A nanobody against a bacterial DUF6894 protein, step by step

The target was a bacterial protein containing DUF6894, a domain of unknown function, and the sequence used may represent just one domain of it. The site combined an exposed stretch of strand with neighbouring helices and loops.

Target sequence: MPIFFIHSRRGGEIVRDVEGQELPGLEAAQAAATATVRELLADEIKHAKGPTLEAMIIADENGKELMTVRAKDILPEPLK

The binder was a 124-residue nanobody, starting from: QVQLQESGGGLVQAGESLRLSCAASGGTFSINAMGWFRQAPGKEREFVASIDWNGGSPYAMDFVKGRFTISRDNSKNTLYLQMNSLKPEDTAVYYCAASRLSGIVLAEEGYNYWGQGTQVTVSS

This is the structural model for those sequences.
């Protein structure tokens, strides 16, 4: 299975995933990144600290960016 | 099968504008994102811009940001690329591509369907 690296961007800075994950393809990598975005955003609502998560960047083992999951695209319409 | 057909390419002078169109037909129900790539002579094909087909959230690379606008016509399954302030370095074959993945798909590997390309030539 291919290896994907799912980095995060906060306040314009990238926190790199150095370990990577074996996933069957881009659809699986996108699903994993989306789930992680939701979890991190939920935690940020509870704790309200630091720069918020902006995006997760899915890259291959050579560092090529394959997809971006933007946090603003994951949040539901206005939270109520 | 999804088929993509580009149009609108041509020869223009630097500073002028062109609008590229890409008509999608066939089993278009499976398309969740569309984008534009370009390939200049002797170079690798590079990502230019994409749009989520169901959510309409456009994205463009920094080298074209502010000059190129990607858009769609919801009623016609047509993708557009409005190219303003064209420069000689924008000279390339422009390809329309479609993906079954949603979101911002930057890599060619994420695109399932491709058009044949349309030539854009920008002279000084």
């Amino acid at each position: 299975m291919p290896i994907f690296f799912i980095h995060s961007r906060r306040g314009g800075e990238i926190v790199r995933d150095v370990e990577g994950q074996e996933l069957p393809g881009l659809e699986a990598a996108q699903a994993a990144a989306t789930a992680t975005v939701r979890e991190l955003l939920a935690d940020e609502i509870k704790h309200a600290k630091g720069p918020t998560l902006e995006a997760m960047i899915i890259a291959d083992e050579n560092g090529k960016e394959l997809m971006t999951v933007r946090a603003k695209d994951i949040l539901p319409e206005p939270l109520k | 099968q999804v088929q993509l057909q580009e149009s609108g390419g041509g020869l223009v002078q630097a500073g002028e504008s062109l609008r590229l169109s890409c008509a999608a037909s066939g089993g278009t129900f499976s398309i969740n994102a569309m984008g534009w790539f370009r390939q200049a002579p002797g170079k690798e094909r590079e990502f230019v811009a994409s749009i989520d087909w169901n959510g309409g959230s456009p994205y463009a690379m920094d080298f074209v940001k502010g000059r190129f606008t990607i858009s769609r016509d919801n009623s016609k399954n047509t993708l557009y690329l409005q190219m303003n302030s064209l420069k000689p370095e924008d000279t390339a074959v422009y390809y329309c591509a479609a993906s079954r993945l949603s979101g911002i798909v930057l890599a060619e590997e994420g695109y399932n369907y491709w058009g044949q390309g349309t030539q854009v030539t920008v002279s000084s």

All structures and changes in binding described here were predicted, and none was measured. Numbering runs sequentially along each chain and follows no antibody scheme.

At the start, the nanobody's CDR3 loop lay along target Leu66 to Thr68 and reached the helix bearing Leu26, Glu27 and Gln30, while CDR2 met target Arg70 and Asp73. Every substitution was in the binder, and each step was built on and compared with the running best, initially this design.

The first step changed leucine 101 to glutamate and glutamate 109 to asparagine. Leu101 had rested against target Leu26 and Glu27, and Glu109 had formed a salt bridge with target Lys64. With both substitutions, the complex was predicted to be far less stable. No reliable binding arrangement emerged. Putting an acid beside Glu27 and removing the salt bridge could each have hurt.

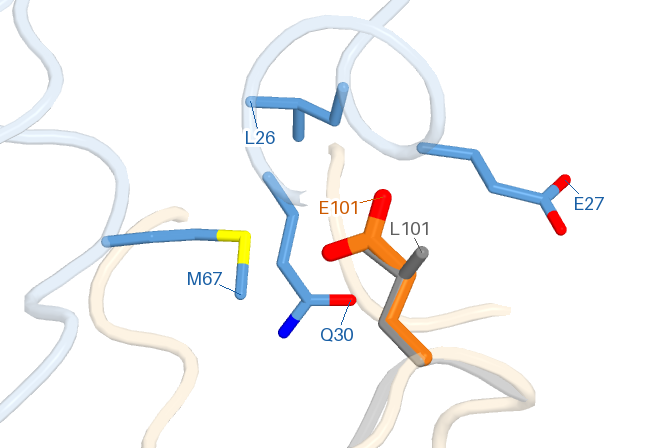
Leucine 101 to glutamate, overlaid on the earlier pose near Leu26, Glu27 and Gln30, with the old side chain gray, the new one orange and target residues blue. Only one of the repeated predictions is pictured each time, with dashes for its possible hydrogen bonds; the text follows the consensus of the predictions, so the two can differ.

The second step changed leucine 101 to isoleucine, serine 102 to phenylalanine and glutamate 109 to proline. Besides the same two contact points, this involved Ser102, whose backbone hydrogen-bonded to target Gln30. Predicted affinity fell. The binder's placement became uncertain, and the cost could not be divided among altered shape, added bulk and lost charge.

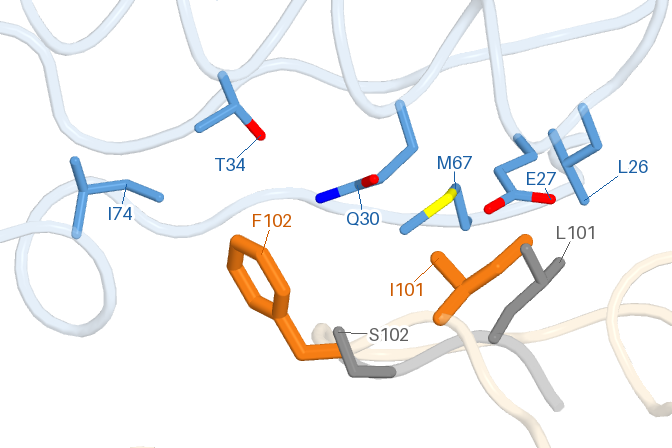
Leucine 101 to isoleucine and serine 102 to phenylalanine, near target Leu26, Glu27 and Gln30.

Next came leucine 101 to histidine alone, again at the contact with target Leu26 and Glu27. Per the model, this probably impaired recognition. No dependable pose remained. A flat, polar ring presumably fitted this surface less well than an aliphatic side chain.

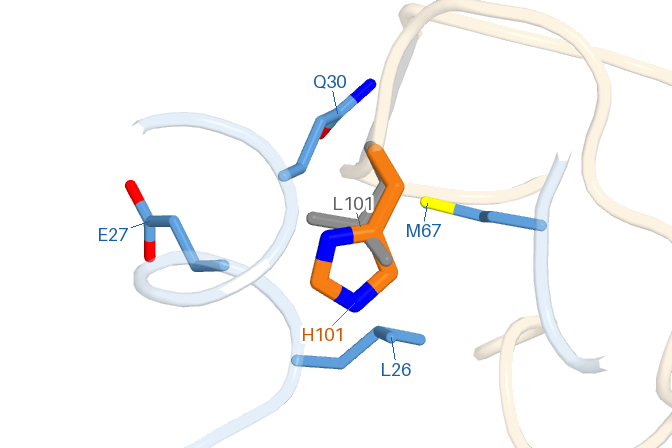
Leucine 101 to histidine, beside target Leu26, Glu27, Gln30 and Met67.

The fourth step changed serine 102 to alanine, glycine 103 to glutamate and valine 105 to leucine. Ser102 bonded to target Gln30, which Gly103 grazed, and Val105 brushed target Leu66 and Met67. The complex was expected to be much less stable. Its geometry was unresolved. Glycine may have allowed a tight fit or a particular turn, but no substitution was isolated.

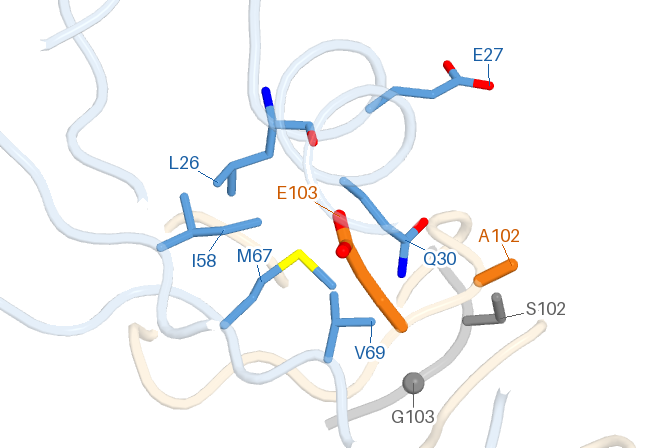
Glycine 103 to glutamate and serine 102 to alanine, overlaid on the earlier pose near target Gln30, Met67 and Val69.

The fifth step was serine 102 to leucine, at the backbone bond to target Gln30. Predicted affinity rose, and this became the running best. The bond survived, binder Leu101 gained contact with target Met67, and binder Ser57 lost its bond to target Asp73. Leucine may have seated the loop better, though it made no clear new contact itself.

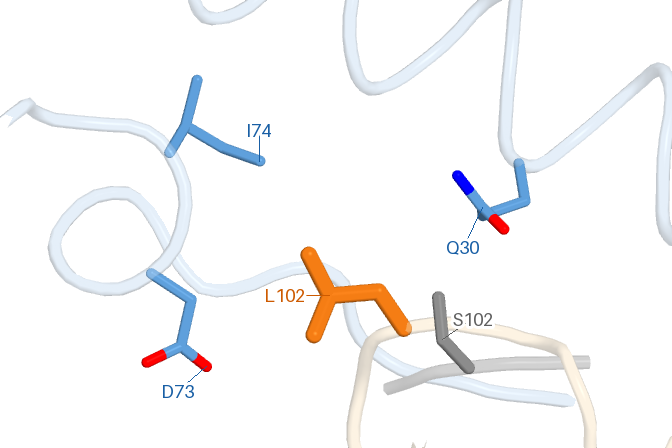
Serine 102 to leucine, near target Gln30, Asp73 and Ile74.

Then came alanine 107 to isoleucine. Ala107 had lain against target Leu66 and paired with it backbone to backbone. In the model, recognition was about unchanged, so alanine stayed. Ile107 touched target Leu26 and Leu66 but lost the backbone bond, while binder Ser57 and Pro58 gained bonds around target Arg70 and Asp73. Gains and losses apparently cancelled.

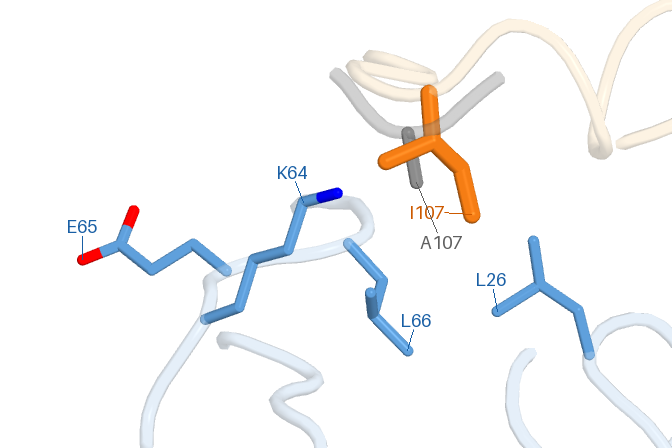
Alanine 107 to isoleucine, beside target Leu26 and Leu66.

The seventh step changed leucine 101 to phenylalanine and glycine 110 to methionine. Leu101 now nestled among target Leu26, Glu27, Gln30 and Met67, and Gly110 skimmed Leu26. The computed complex was far less stable. It had no trustworthy pose, perhaps because two larger side chains crowded the same helix.

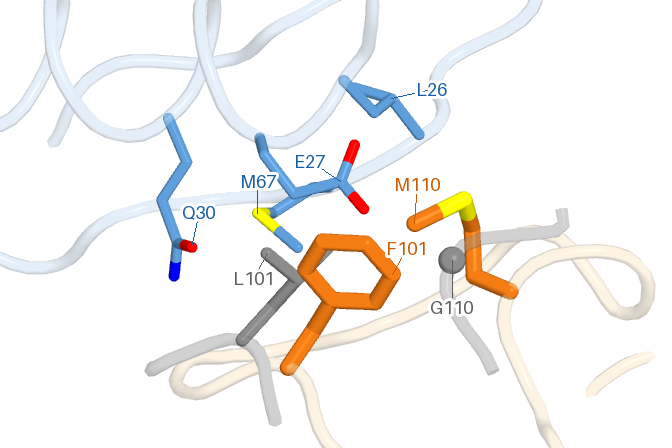
Leucine 101 to phenylalanine and glycine 110 to methionine, near target Leu26, Glu27 and Met67.

The eighth step changed leucine 102 to serine and isoleucine 104 to threonine. Leu102 bonded to target Gln30, while Ile104 paired with the target Thr68 backbone and leaned on Arg70. Expected affinity decreased. The Thr68 pairing held, but the Gln30 bond and Arg70 packing went. Undoing the earlier gain probably contributed, and threonine may have been too polar to cover the arginine's hydrocarbon stem.

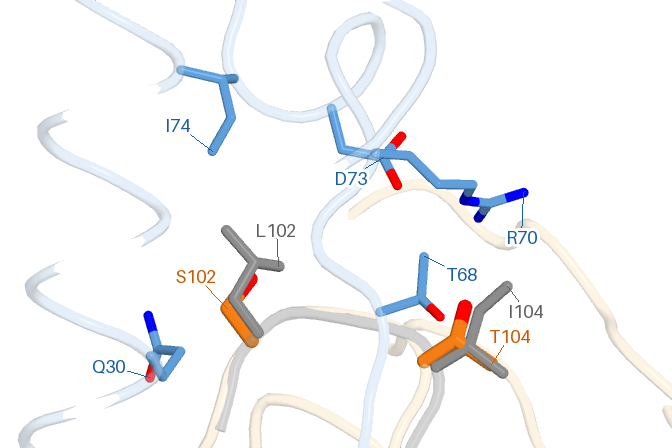
Isoleucine 104 to threonine and leucine 102 to serine, near target Gln30, Thr68 and Arg70.

Serine 57 to histidine followed, in CDR2, where the serine by then only grazed target Arg70 and Lys72. The model left recognition essentially intact, and the running best stood. His57 hydrogen-bonded to Arg70 and lay against it, so the added contacts did not explain the lack of gain.

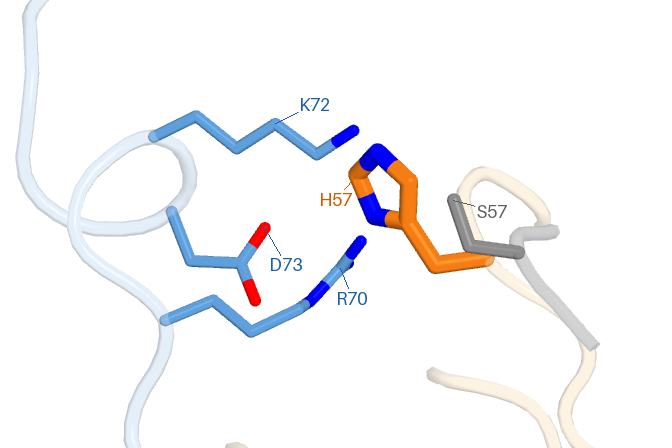
Serine 57 to histidine, beside target Arg70, Lys72 and Asp73.

The tenth step changed leucine 101 to lysine, leucine 102 to asparagine and leucine 106 to lysine. The first two held the target helix, and Leu106 lay on target Glu65 and paired with the Leu66 backbone. Predicted stability dropped sharply. No convincing pose was found. Nearby target glutamates apparently could not compensate for the loss of hydrophobic side chains.

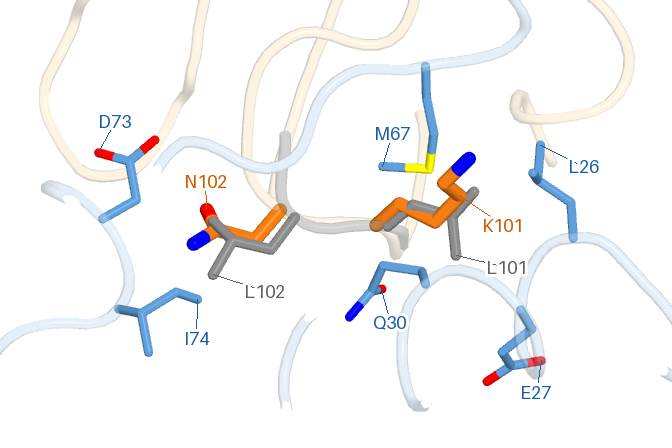
Leucine 102 to asparagine and leucine 101 to lysine, overlaid on the earlier pose near target Leu26, Glu27 and Gln30.

Next were arginine 100 to histidine and leucine 101 to asparagine. Arg100 had lightly touched target Glu27, next to Leu101's seat on the helix and Met67. Modelled affinity decreased greatly. The binder had no settled position. Losing leucine's fit seemed a likely cause, as with histidine at 101, though losing the positive charge may also have mattered.

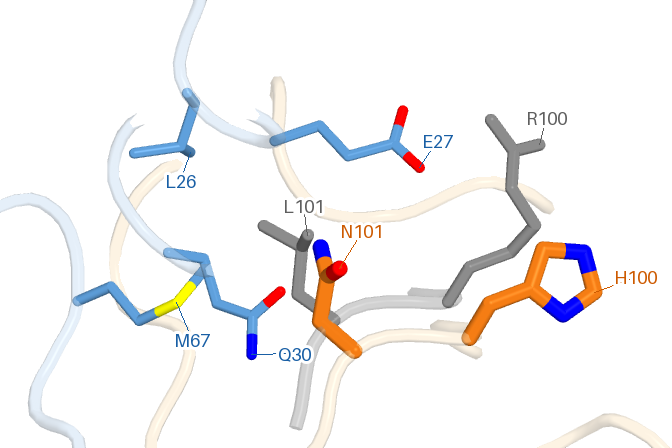
Leucine 101 to asparagine and arginine 100 to histidine, near target Leu26, Glu27 and Gln30.

The twelfth step changed aspartate 52 to asparagine and leucine 106 to phenylalanine. Asp52 had sat close to the like-charged target Asp73, and Leu106 against target Glu65 and the Leu66 backbone. Per the model, recognition improved, and the pair entered the running best. Asn52 hydrogen-bonded to Asp73, and Phe106 kept the backbone pairing while covering Glu65, Leu66 and Met67. Binder Ser57 bonded to target Arg70 and Asp73 again, and binder Val105 settled on Met67. Relieved repulsion and broader packing were both plausible, but were not separated.

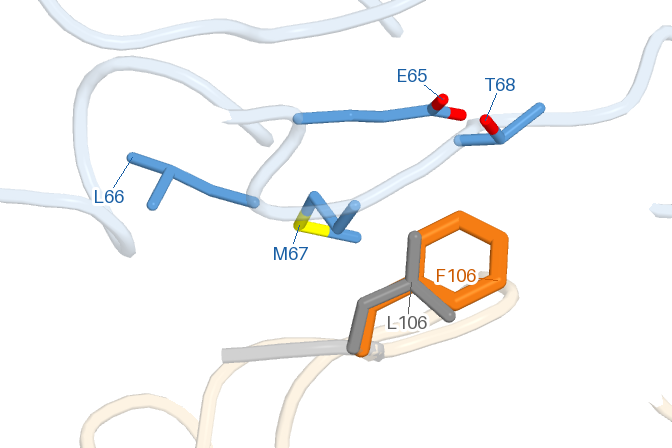
Leucine 106 to phenylalanine, against target Glu65, Leu66 and Met67.

Then came asparagine 52 to threonine and isoleucine 104 to leucine. Asn52 bonded to target Asp73, and Ile104 engaged target Thr68 and Arg70. The complex was predicted to be much less stable. No pose could be trusted. Threonine may have fallen short of Asp73, and leucine lacks the beta branching that favors an extended backbone.

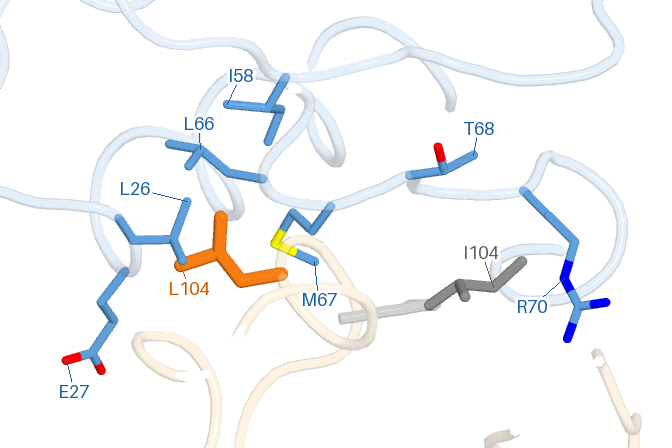
Isoleucine 104 to leucine, overlaid on the earlier pose near target Met67, Thr68 and Arg70.

The fourteenth step was valine 105 to proline, where the valine rested on target Met67. Predicted affinity fell steeply. Pro105 still touched Met67, but binder Ile104 left target Arg70 and binder Ser57 lost Asp73. New contacts from binder Ser57 to Lys72 and Phe106 to Thr68 did not compensate. Proline's constrained backbone probably distorted the segment pairing with the target strand.

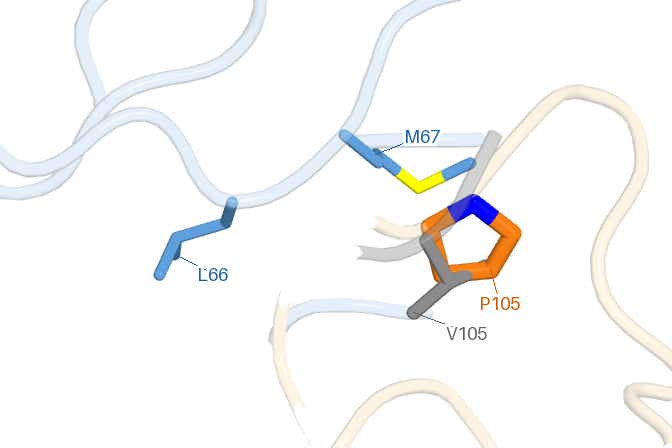
Valine 105 to proline, beside target Leu66 and Met67.

Glycine 55 to tyrosine came next, at a position with no consistent target contact. In the model, recognition stayed about the same, and glycine was retained. Tyr55 reached target Lys80, at the chain's end, where a contact was perhaps too mobile to add much.

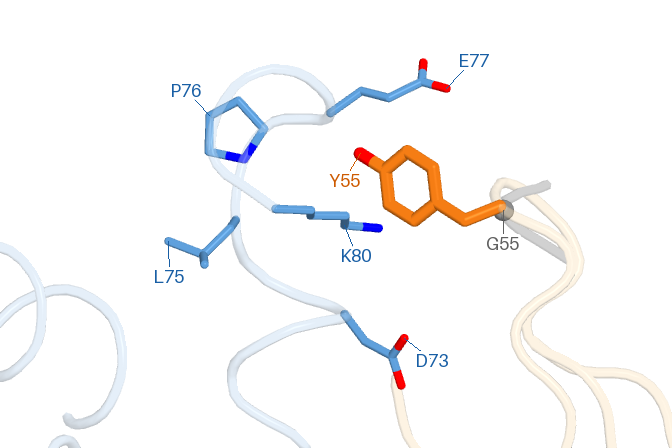
Glycine 55 to tyrosine, near target Asp73, Pro76 and Lys80.

The sixteenth step changed serine 57 to methionine, glycine 103 to phenylalanine and isoleucine 104 to proline. Ser57 bonded to target Arg70 and Asp73, Gly103 skimmed target Met67 and Thr68, and Ile104 held Thr68 and Arg70. Computed stability was far lower. The pose became indeterminate. Proline has no amide hydrogen to offer a strand and phenylalanine may have crowded it, although neither was tested alone.

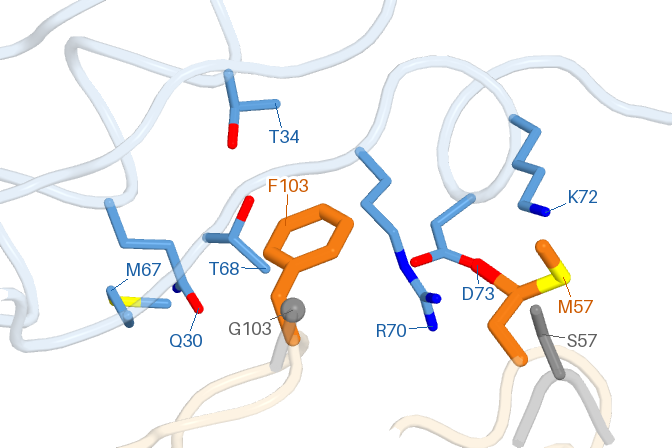
Glycine 103 to phenylalanine and serine 57 to methionine, near target Met67, Thr68, Arg70 and Asp73.

The seventeenth step changed glycine 55 to tyrosine, serine 57 to alanine and isoleucine 104 to valine. Gly55 was free, Ser57 bonded to target Arg70 and Asp73, and Ile104 held target Thr68 and Arg70. Expected affinity increased, and all three joined the running best. Tyr55 now lay on target Asp73 and Pro76. Ala57 kept the backbone bond to Arg70 and touched Lys72 while giving up the Asp73 bond, and Val104 preserved isoleucine's contacts. Since tyrosine alone had been neutral, the smaller side chains may have let it settle differently.

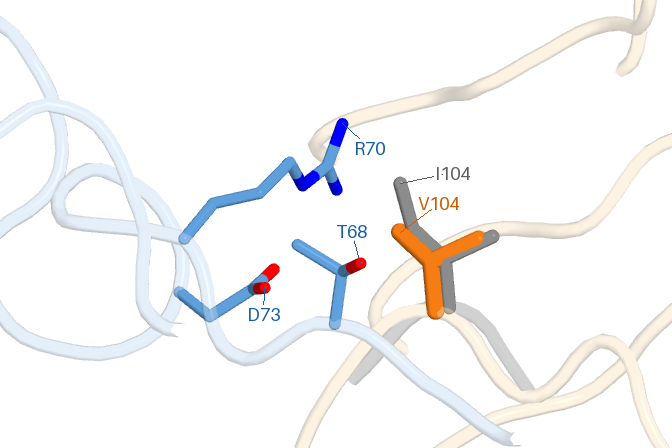
Isoleucine 104 to valine, beside target Thr68, Arg70 and Asp73.

The eighteenth step changed asparagine 52 to alanine and proline 58 to tyrosine. Asn52 bonded to target Asp73, and the Pro58 backbone to target Arg70. Per the model, recognition was severely impaired. Neither new residue held a contact, binder Ala57 lost Arg70 and Lys72, and binder Val104 slipped off Arg70. CDR2 seemed to have come loose, through the missing bond, the loss of proline's rigidity, or both.

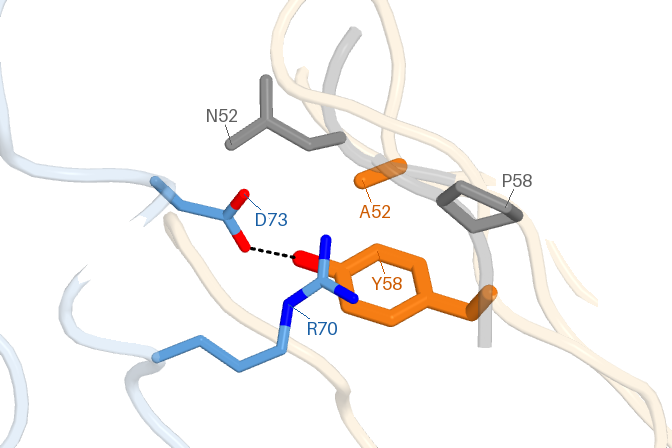
Proline 58 to tyrosine and asparagine 52 to alanine, near target Arg70 and Asp73.

The best design overall came from the seventeenth step, carrying Asn52, Tyr55, Ala57, Leu102, Val104 and Phe106. It was predicted to bind far better than the start, with a confidently modelled interface.

Final sequence: QVQLQESGGGLVQAGESLRLSCAASGGTFSINAMGWFRQAPGKEREFVASINWNYGAPYAMDFVKGRFTISRDNSKNTLYLQMNSLKPEDTAVYYCAASRLLGVVFAEEGYNYWGQGTQVTVSS

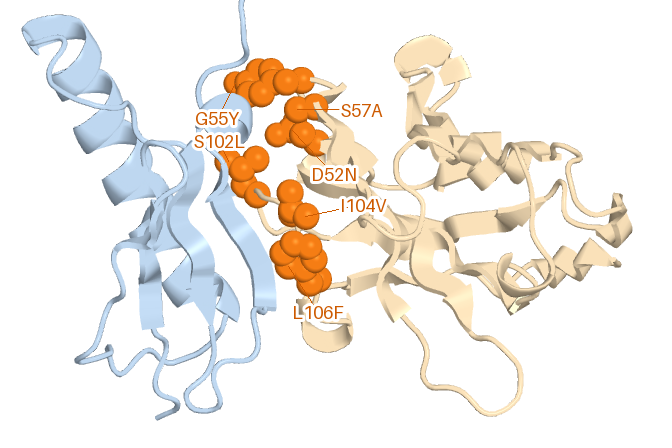
The whole final complex, with the target pale blue, the binder pale orange and side chains differing from the start as orange spheres.

For this target, the predictions favored a hydrophobic CDR3 whose positions 104, 106 and 107 paired backbone to backbone with target Thr68 and Leu66. The preferred side chains were valine or isoleucine at 104 against target Arg70, valine at 105 on Met67, phenylalanine at 106 across Glu65 to Met67, and alanine at 107, where extra bulk brought no net gain. At the target helix they favored leucine at 101 and 102, with glycine kept at 103. In CDR2 they favored a neutral hydrogen-bond donor at 52 facing target Asp73, a small residue at 57 and proline at 58 to bond with Arg70 through the backbone, and tyrosine at 55 in that company. They argued against replacing Leu101 or putting proline in the strand-pairing segment and, on evidence from combined substitutions only, against charges at 101 or 106, bulk at 103 and an acid opposite Asp73.